# Reading a nanobody interface on the CutA loop from His80 to Gln86

## The starting design and how it sits

The target is the divalent-cation tolerance protein CutA from a Planctomycetaceae bacterium, possibly one domain of it. The binder is a nanobody of 126 residues. Both chains are numbered sequentially from their first residue, so binder numbers follow no antibody scheme.

Target sequence: MSNSPELVIAITTVDTAERAEELAAELIRRRLAACVQIDGPITSHYVWEGKAERSAEWRLSIKSTEARLEDLQRAAHDQHPYSLPQWIVIRPADASAAYAEWVEQAVRPDPGISP

Starting binder sequence: QVQLVESGGGPVEAGGSLRLSCAASGRTDSIHYMAWFRQAPGKEREFLSVLKMKSDAISIADSVKGRFTMSRDPAKITVYLQMNGLKPEDTAVYYCAAITKLSRGSIYDPDAYDDWGQGTQVTVSS

Here is the predicted structure of the unmutated complex.
């Protein structure tokens, strides 16, 4: 692990398939993610203000790097439909070298693109 | 706790422009989002635009994109809605709203907003 790019997986959820697609496309366009996988609908159970809630959501699994994480997090939160979004960063114990290299290359900033 | 006062509404001819203002007072440090909604007679409140206070990120509804823009005064907790190319169907009461309690609710949904102004009437004549 000491010599590989620091691959990260960020997890968030949104309330519609359309918003999941829009967020995924924007993160890819800005080279903030190499790949965004969308699962849904999923069922979320939680308690909010003392009430049990149940909702359908769409989960985004965002493949990126430690070097891009601050910009990725800011972009995702700025576009997020929730005022308190889930944001969890997973740092894998390992990844294949070829895949990690592909991710690193895919998220290198493009000098001709500005947010 | 947070008071929102809209101004700048009124009658305007089709094709004209108006600039709405919303001044916030009270516990303004608790405001996370400020937004504009409108409500035409007999209709539900419609999302127009929202500003995330921490980052200045702005989202605008597709129905008014290109005609309406949102901005803020950097020195004050005041937001603006610039409305250009106004049409008779833009006639509505325009509301300023704020989120002071973060939630899993959508920032595009009026139900996520816990503080509201009284509204300002915009009437667009043909």
């Amino acid at each position: 692990m000491s010599n590989s790019p620091e691959l990260v997986i960020a997890i968030t959820t949104v309330d519609t398939a359309e918003r999941a697609e829009e967020l995924a496309a924007e993160l890819i366009r800005r080279r903030l993610a190499a790949c965004v996988q969308i699962d849904g609908p999923i069922t979320s159970h939680y308690v909010w203000e003392g009430k049990a809630e149940r909702s359908a959501e769409w989960r985004l699994s965002i493949k990126s790097t430690e070097a891009r994480l601050e910009d990725l997090q800011r972009a995702a939160h700025d576009q997020h439909p929730y005022s308190l979004p889930q944001w969890i960063v997973i740092r894998p114990a390992d990844a294949s070298a070829a895949y990690a290299e592909w991710v690193e290359q895919a998220v290198r900033p493009d000098p001709g693109i500005s947010p | 706790q947070v008071q929102l006062v809209e101004s700048g509404g009124g009658p305007v001819e089709a094709g004209g422009s108006l600039r709405l203002s919303c001044a916030a007072s009270g516990r303004t440090d608790s405001i996370h989002y400020m937004a504009w909604f409108r409500q035409a007679p007999g209709k539900e409140r419609e999302f127009l635009s929202v500003l995330k206070m921490k980052s200045d990120a702005i989202s605008i509804a597709d129905s008014v994109k290109g005609r309406f823009t949102m901005s803020r005064d950097p020195a004050k907790i005041t937001v603006y809605l610039q409305m250009n190319g106004l049409k008779p169907e833009d006639t509505a009461v325009y509301y300023c709203a704020a989120i002071t309690k973060l939630s899993r609710g959508s920032i595009y949904d009026p139900d996520a907003y816990d503080d509201w102004g009284q509204g300002t009437q915009v009437t667009v004549s043909s």

The structures here are models, and every effect on binding is a prediction drawn from them, not a measurement.

The nanobody sits over the target loop that runs from His80 to Gln86. Most of the contact comes from CDR3. Its Ser103 pairs backbone to backbone with the target's Leu84, makes a backbone hydrogen bond to Ser83 and packs against Trp48. Ile107 pairs with Pro81 in the same backbone-to-backbone way, and Ile99 and Leu102 rest on Ser83. Arg104 forms a salt bridge with the target's Glu57, while Tyr108 covers Arg19 and Pro81. At the other edge, Tyr33 of CDR1 packs on Ser83, and Ser55 and Ala57 of CDR2 meet Asp78, in a target helix.

## The CDR1 and CDR2 edge

One variant combines Tyr33Leu in CDR1 with Lys52Leu in CDR2. It ranks worse than the starting design, which stays the current lead. Tyr33 packs on the target's Ser83, and Leu33 only grazes it. Lys52 lies loosely near His77 and Asp78; Leu52 settles against Asp78, and the binder's Ile107 also picks up Tyr82. More packing does not bring a better rank, perhaps because leucine gives up a positive charge beside an acidic residue.

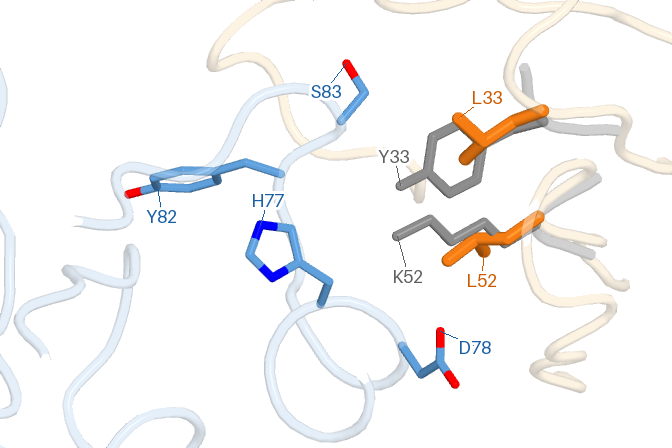
Close-up of Tyr33Leu and Lys52Leu with target residues His77, Asp78, Tyr82 and Ser83; old side chains are gray, new ones orange and the target blue. Only one of the repeated predictions is pictured each time, with dashes for its possible hydrogen bonds; the description keeps to bonds found in a majority of the models.

## The CDR3 stretch along Ser83 and Leu84

The next variant carries Ile99Gln, Leu102Lys and Ser103Gly, all in CDR3. Its predicted affinity decreases sharply, and the current lead is unchanged. In the lead, Ile99 and Leu102 pack on the target's Ser83, and Ser103 adds Trp48 and the backbone bonds. With the edits, the modelling finds no dependable placement for the binder, so no new contacts can be read. Swapping two greasy side chains for polar or charged ones is a likely contributor, though the edits cannot be separated.

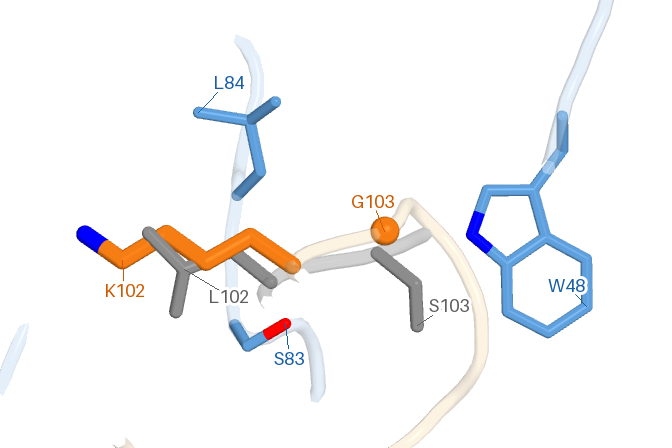
Close-up of Leu102Lys and Ser103Gly with target residues Trp48, Ser83 and Leu84.

Ser103Gly returns here with Ile107Phe and Tyr108Phe. This variant underperforms the current lead in silico and is set aside. Gly103 keeps its backbone bonds to the target's Ser83 and Leu84 but, having no side chain, loses Trp48. Phe107 still packs on Pro81 but no longer on Ser83, and Ile99 leaves Ser83 too. Phe108 covers Arg19 and Pro81 just as tyrosine did. New side-chain hydrogen bonds from Tyr33 and Lys52 to the target's backbone do not make up the difference, and the lost packing is a plausible reason.

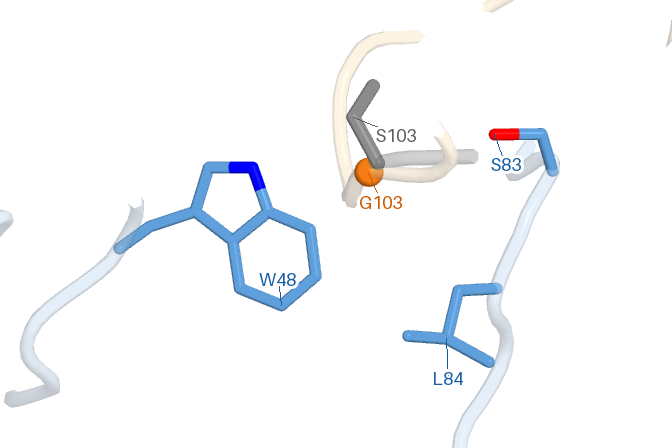
Close-up of Ser103Gly with target residues Trp48, Ser83 and Leu84.

Further along CDR3, Arg104Ser, Ser106Gly and Tyr108His are made together. The modelled interface deteriorates badly, and the lead stands. Arg104 had packed on the target's Tyr46 and bridged to Glu57, Tyr108 had covered Arg19 and Pro81, and Ser106 had made only slight contact. No trustworthy pose emerges for the edited binder. Serine has no charge to offer Glu57, which probably hurts, but the shares of the other edits remain unknown.

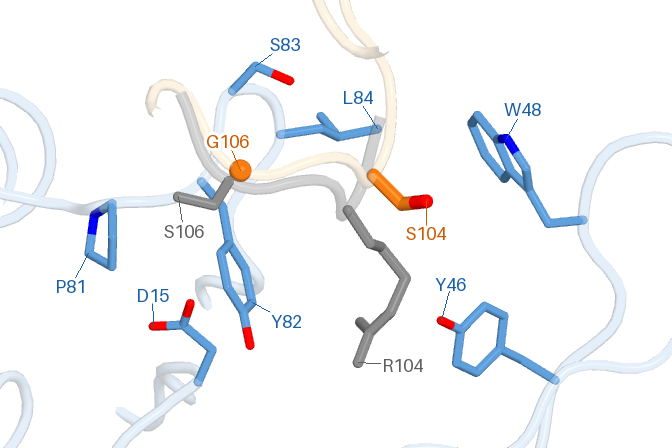
Close-up of Arg104Ser and Ser106Gly with target residues Asp15, Tyr46, Trp48, Pro81, Tyr82, Ser83 and Leu84.

Another variant joins Ala57Lys in CDR2 to Ser103Val and Tyr108Ile in CDR3. It is expected to reduce affinity by a wide margin, so nothing is carried forward. Ala57 packs on the target's Asp78, Ser103 holds Trp48, Ser83 and Leu84, and Tyr108 covers Arg19 and Pro81. The model of the edited complex is too uncertain to show what replaces these contacts. A lysine near Asp78 looks reasonable on charge alone, so the contacts do not explain the size of the drop.

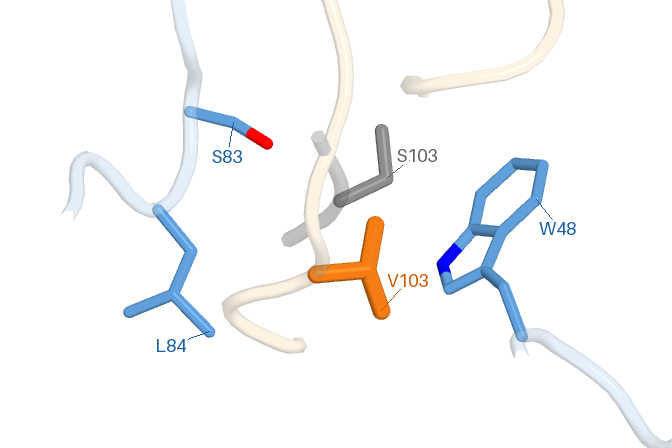
Close-up of Ser103Val with target residues Trp48, Ser83 and Leu84.

Ser103Thr and Ile107Asp come next. The pair ranks worse than the current lead, which is kept. Thr103 retains the backbone bonds to the target's Ser83 and Leu84 but drops Trp48. Asp107 gains a salt bridge with Arg19 and still meets Pro81, yet its packing on Ser83 goes, as does that of Ile99, and Tyr108 leaves Pro81. The new charge pair probably does not repay the greasy contact given up around it.

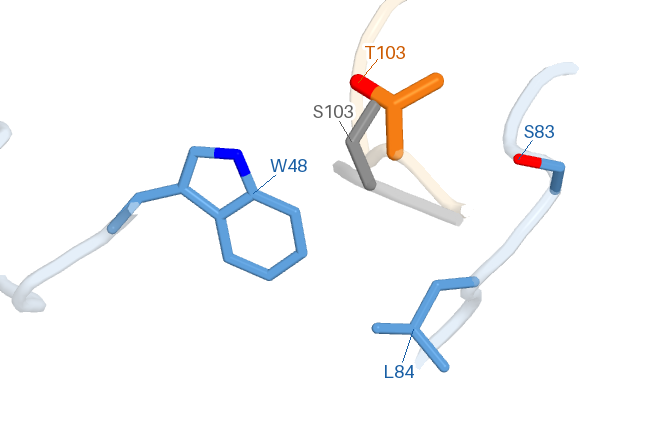
Close-up of Ser103Thr with target residues Trp48, Ser83 and Leu84.

## Position 33 and the CDR3 tip

This variant pairs Tyr33Phe in CDR1 with Gly105Ile near the tip of CDR3. Predicted affinity increases, and both edits are carried into a new current lead. Phe33 packs on the target's Ser83 as tyrosine did. Residue 105 only skims Pro81, Tyr82 and Ser83 before and after. Elsewhere, the binder's Lys101 forms a salt bridge with the target's Glu49, and Ile107 reaches Tyr82. The added greasy surface at 105 may help, but the two edits are not told apart.

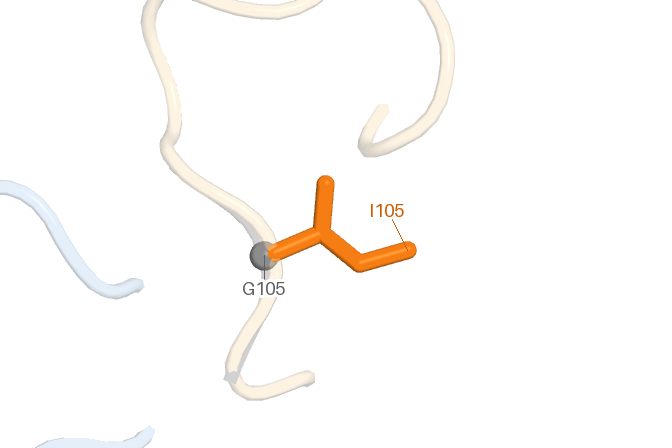
Close-up of Gly105Ile, with no target residue close enough to be drawn.

From that lead, Phe33Leu, Ser103Asn and Ile105Leu are made together. The result outperforms it in silico, and all three become part of the current lead. Leu33 merely brushes the target's Ser83. Asn103 keeps Trp48, the backbone hydrogen bond to Ser83 and the backbone pairing with Leu84, though the pairing with Ser83 is gone. Leu105 sits as lightly as isoleucine did, and Lys101 loses Glu49. On a contact count this looks like a small loss, so the contacts do not account for the gain.

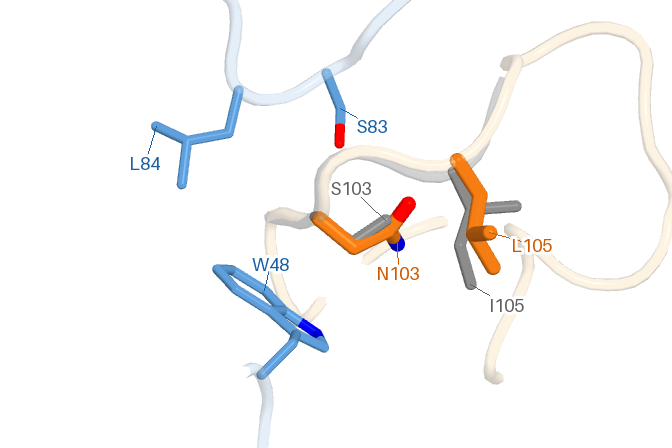
Close-up of Ser103Asn and Ile105Leu with target residues Trp48, Ser83 and Leu84.

Leu33Tyr and Leu105Gly return both positions to their original residues while Asn103 stays. This variant ranks far worse, and the current lead holds. Tyr33 packs on the target's Ser83 again, and Gly105 skims the same residues as leucine. Lys52 gains a salt bridge with Asp78 but loses its packing there and its hydrogen bonds to the backbone of Asp78 and His80. Losing the greasy side chain at 105 may matter, but the contacts alone do not settle it.

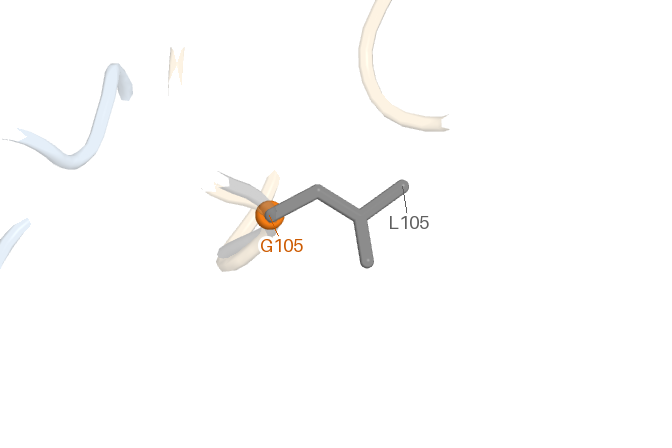
Close-up of Leu105Gly, with no target residue close enough to be drawn.

Leu33Ser is then combined with Ser106Val. Predicted affinity falls steeply, and neither edit is kept. Ser33 has no lasting contact with the target. In the lead, Ser106 hydrogen-bonds to the target's Arg19; Val106 packs on Pro81 and Tyr82 instead. Ile99 and Leu102 come off Ser83, and Arg104 loses its hydrogen bond to the backbone of Leu84. Valine cannot form the polar bond to Arg19, one likely part of the cost.

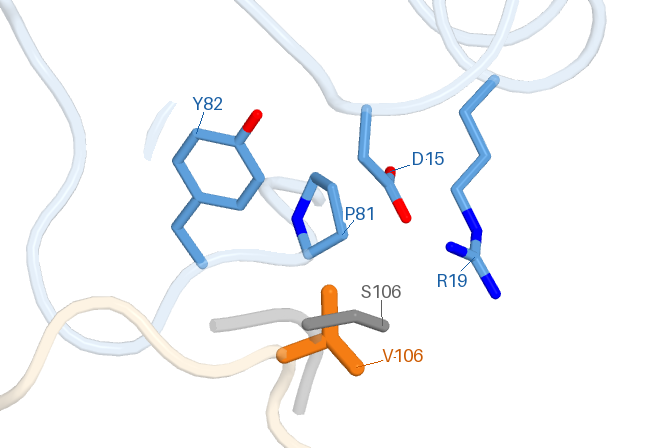
Close-up of Ser106Val with target residues Asp15, Arg19, Pro81 and Tyr82.

Leu33Arg, Arg104Ala and Ser106Thr form another variant. It is expected to reduce affinity greatly, leaving the lead as it was. Arg33 just touches the target's Tyr82 and Ser83. In the lead, Arg104 packs on Trp48 and Tyr82, bridges to Glu57 and bonds to the backbone of Leu84; Ala104 keeps only Trp48. Thr106 packs on Asp15 and Tyr82 but gives up Arg19. The loss of the charge facing Glu57 is a probable reason, alongside whatever the other edits do.

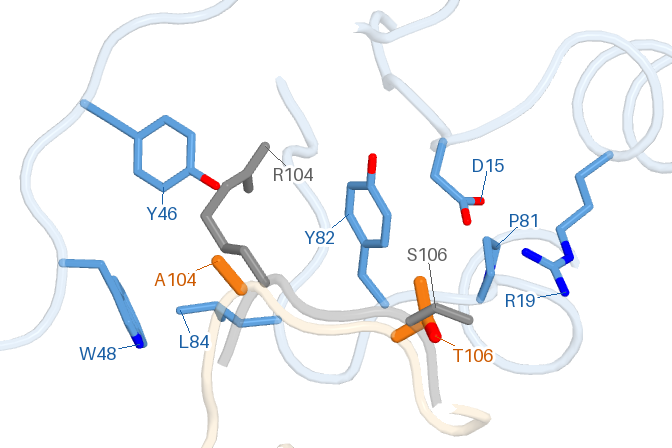
Close-up of Arg104Ala and Ser106Thr with target residues Asp15, Arg19, Tyr46, Trp48, Pro81, Tyr82 and Leu84.

## The CDR3 arm from Lys101 to Tyr108

Lys101Glu, Asn103Ser and Ile107Arg are spread along this arm. Together they rank far worse than the current lead, which remains. Glu101 grazes the target's Ser83, where Lys101 had no steady partner, and Ser103 keeps every contact of asparagine. Arg107 gains hydrogen bonds to the backbone of Asp78 and His80 and still meets Pro81, but loses its packing on Tyr82 and Ser83. A large charged side chain is probably a poor stand-in for isoleucine here, though the variant does not isolate it.

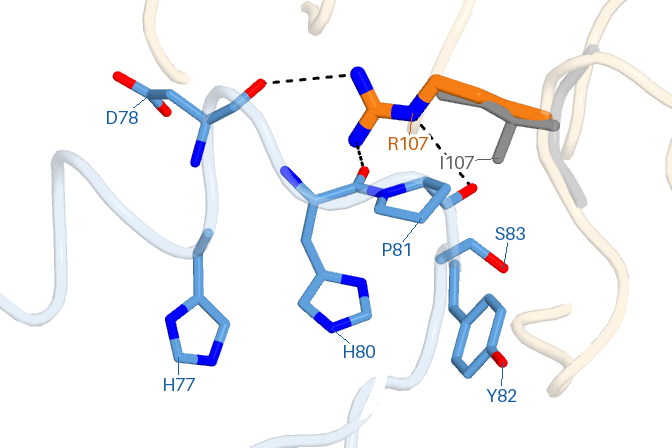
Close-up of Ile107Arg with target residues His77, Asp78, His80, Pro81, Tyr82 and Ser83.

Arg104Phe and Ser106Glu follow. The modelled interface deteriorates markedly, and the lead is retained. Phe104 packs well, on the target's Tyr46, Trp48 and Leu84, but has no charge for Glu57. Glu106 loses Arg19 and lies close to Asp15, another acid. Tyr108 gains hydrogen bonds to Asp15 and Arg19 while leaving Pro81. The lost salt bridge and the new like-charge contact both plausibly count against the design.

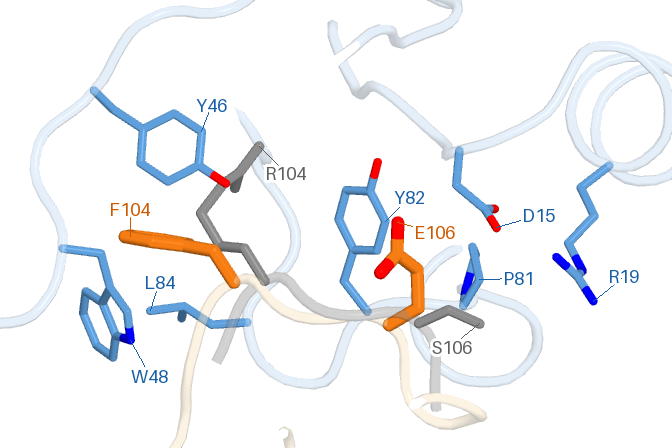
Close-up of Arg104Phe and Ser106Glu with target residues Asp15, Arg19, Tyr46, Trp48, Pro81, Tyr82 and Leu84.

A further variant holds Asn103Leu, Arg104Thr and Ile107Trp. It underperforms the current lead by a large margin and is dropped. These three residues supply much of the lead's grip on the target: Trp48, Ser83 and Leu84 from Asn103, Glu57 from Arg104, and Pro81, Tyr82 and Ser83 from Ile107. With all three changed, the predicted pose is unreliable. Threonine's lack of charge is one likely fault; the rest cannot be assigned.

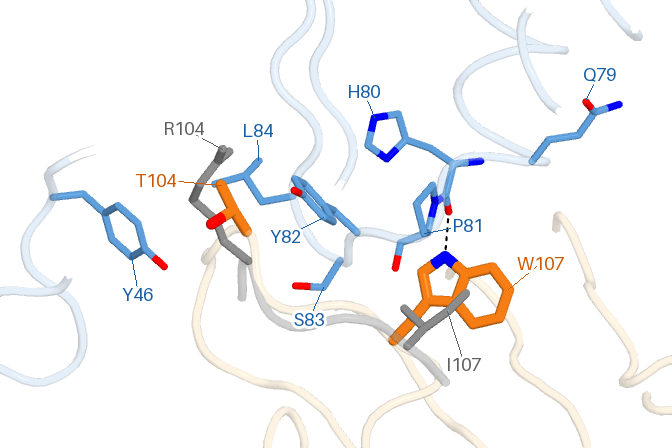
Close-up of Arg104Thr and Ile107Trp with target residues Tyr46, Gln79, His80, Pro81, Tyr82, Ser83 and Leu84.

Ser106Gly and Ile107Leu make a gentler-looking pair. Even so, predicted affinity drops heavily, and the lead does not change. Leu107 reproduces all of isoleucine's contacts with the target's Pro81, Tyr82 and Ser83. Gly106 has no side chain to bond with Arg19 and only brushes Asp15, Pro81 and Tyr82. Arg104 and Tyr108 gain hydrogen bonds to Thr13 and Asp15. The lost Arg19 bond is the clearest candidate, but a subtler effect of leucine is not excluded.

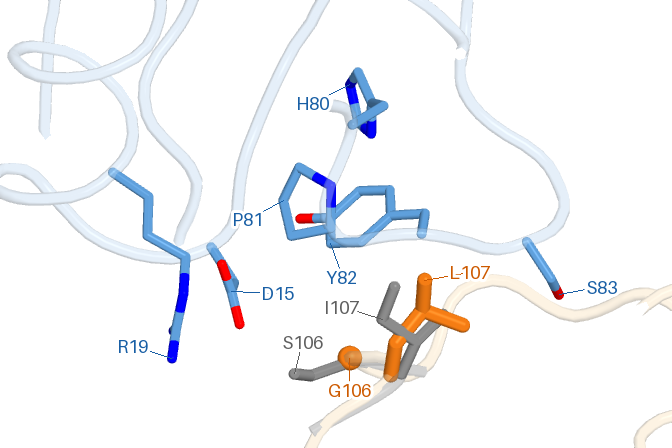
Close-up of Ser106Gly and Ile107Leu with target residues Asp15, Arg19, His80, Pro81, Tyr82 and Ser83.

Leu102Asp is tried with Leu105Tyr. The variant ranks far worse, so both leucines stay. Asp102 still packs on the target's Ser83 and Leu84 and even adds a hydrogen bond to Ser83. Tyr105 skims Pro81 and Tyr82. Nearby, however, Asn103 loses its backbone pairing with Leu84, and Arg104 its hydrogen bond to that residue's backbone. A charge in place of a greasy side chain may be what disturbs this stretch.

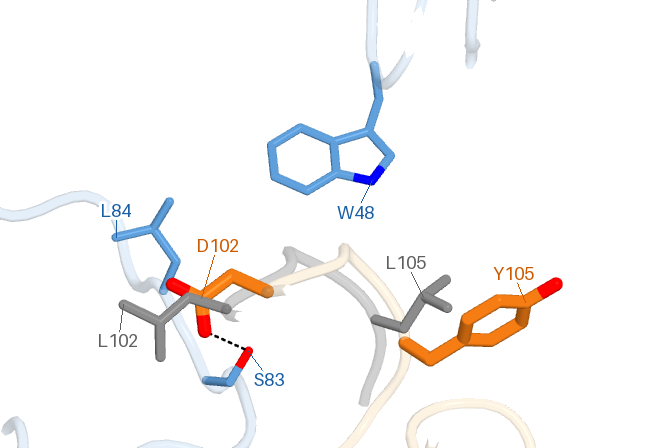
Close-up of Leu102Asp and Leu105Tyr with target residues Trp48, Ser83 and Leu84.

## The Asp78 and Arg19 ends

Ser55Gly in CDR2 and Tyr108Ile in CDR3 alter opposite ends of the interface. Predicted affinity is much lower, and the current lead stands. Ser55 hydrogen-bonds to the target's Asp78; Gly55 has no side chain to do so and makes no steady contact. Ile108 still packs on Arg19 but not on Pro81, and Leu33 now packs on Ser83. Losing a polar partner for Asp78 and an aromatic ring over Pro81 likely both contribute, in unknown proportion.

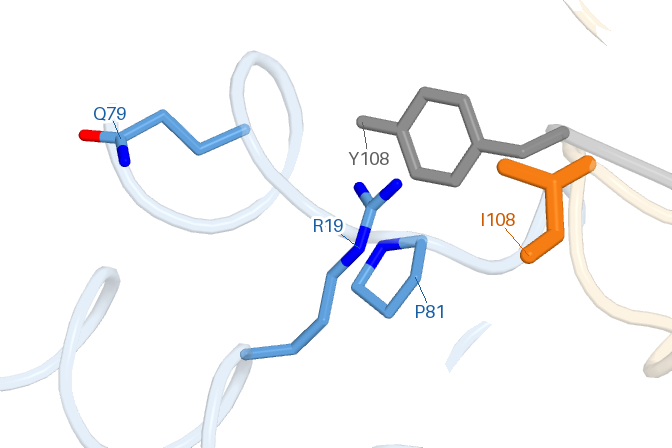
Close-up of Tyr108Ile with target residues Arg19, Gln79 and Pro81.

## The final design

The best design overall is the lead that carries Tyr33Leu, Gly105Leu and Ser103Asn relative to the start. It ranks far better than the starting design, and its modelled interface is a confident one.

Final binder sequence: QVQLVESGGGPVEAGGSLRLSCAASGRTDSIHLMAWFRQAPGKEREFLSVLKMKSDAISIADSVKGRFTMSRDPAKITVYLQMNGLKPEDTAVYYCAAITKLNRLSIYDPDAYDDWGQGTQVTVSS

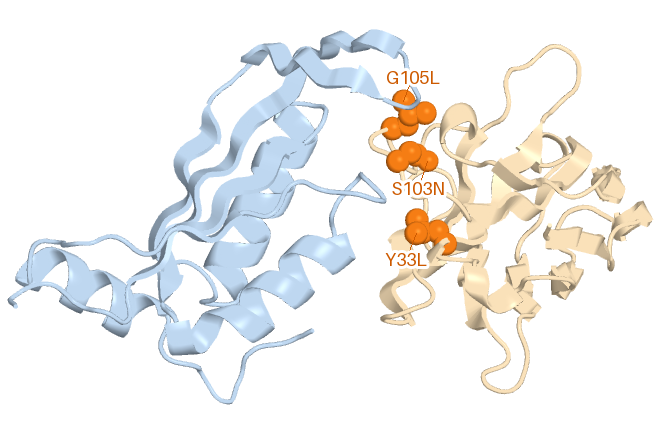
The whole final complex, target pale blue and binder pale orange, with side chains that differ from the start as orange spheres.

## What this target wants from a binder

The predictions favor a CDR3 that lies along the target's Pro81 to Leu84 and is anchored by charge at one side. Position 104 needs arginine, for Glu57: serine, alanine, phenylalanine and threonine all come with large losses, though always beside other edits. Position 107 favors isoleucine against Pro81, Tyr82 and Ser83; aromatic, charged and even leucine replacements all sit in poorer variants. Positions 99 and 102 appear to want greasy side chains, and charge at 102 is best avoided.

At 103, asparagine sits in the best design, and serine makes nearly the same contacts. Glycine and threonine lose Trp48. Position 106 favors a small polar serine that can reach Arg19; glycine, valine, threonine and glutamate all accompany steep drops. Position 108 favors tyrosine over Arg19 and Pro81. Phenylalanine keeps that packing, while variants with histidine or isoleucine fare much worse. At 105, leucine or isoleucine is favored over glycine or tyrosine, despite little direct contact.

In CDR2, Lys52 and Ser55 suit the acidic Asp78, and the variants that remove them rank lower; the small Ala57 is also worth keeping. Position 33 is the least clear: leucine is in the best design, but tyrosine and phenylalanine also appear in reasonable ones, so it probably matters less than its neighbors. Above all, the predictions advise against trading Arg104's charge or Ser106's polar contact for extra packing.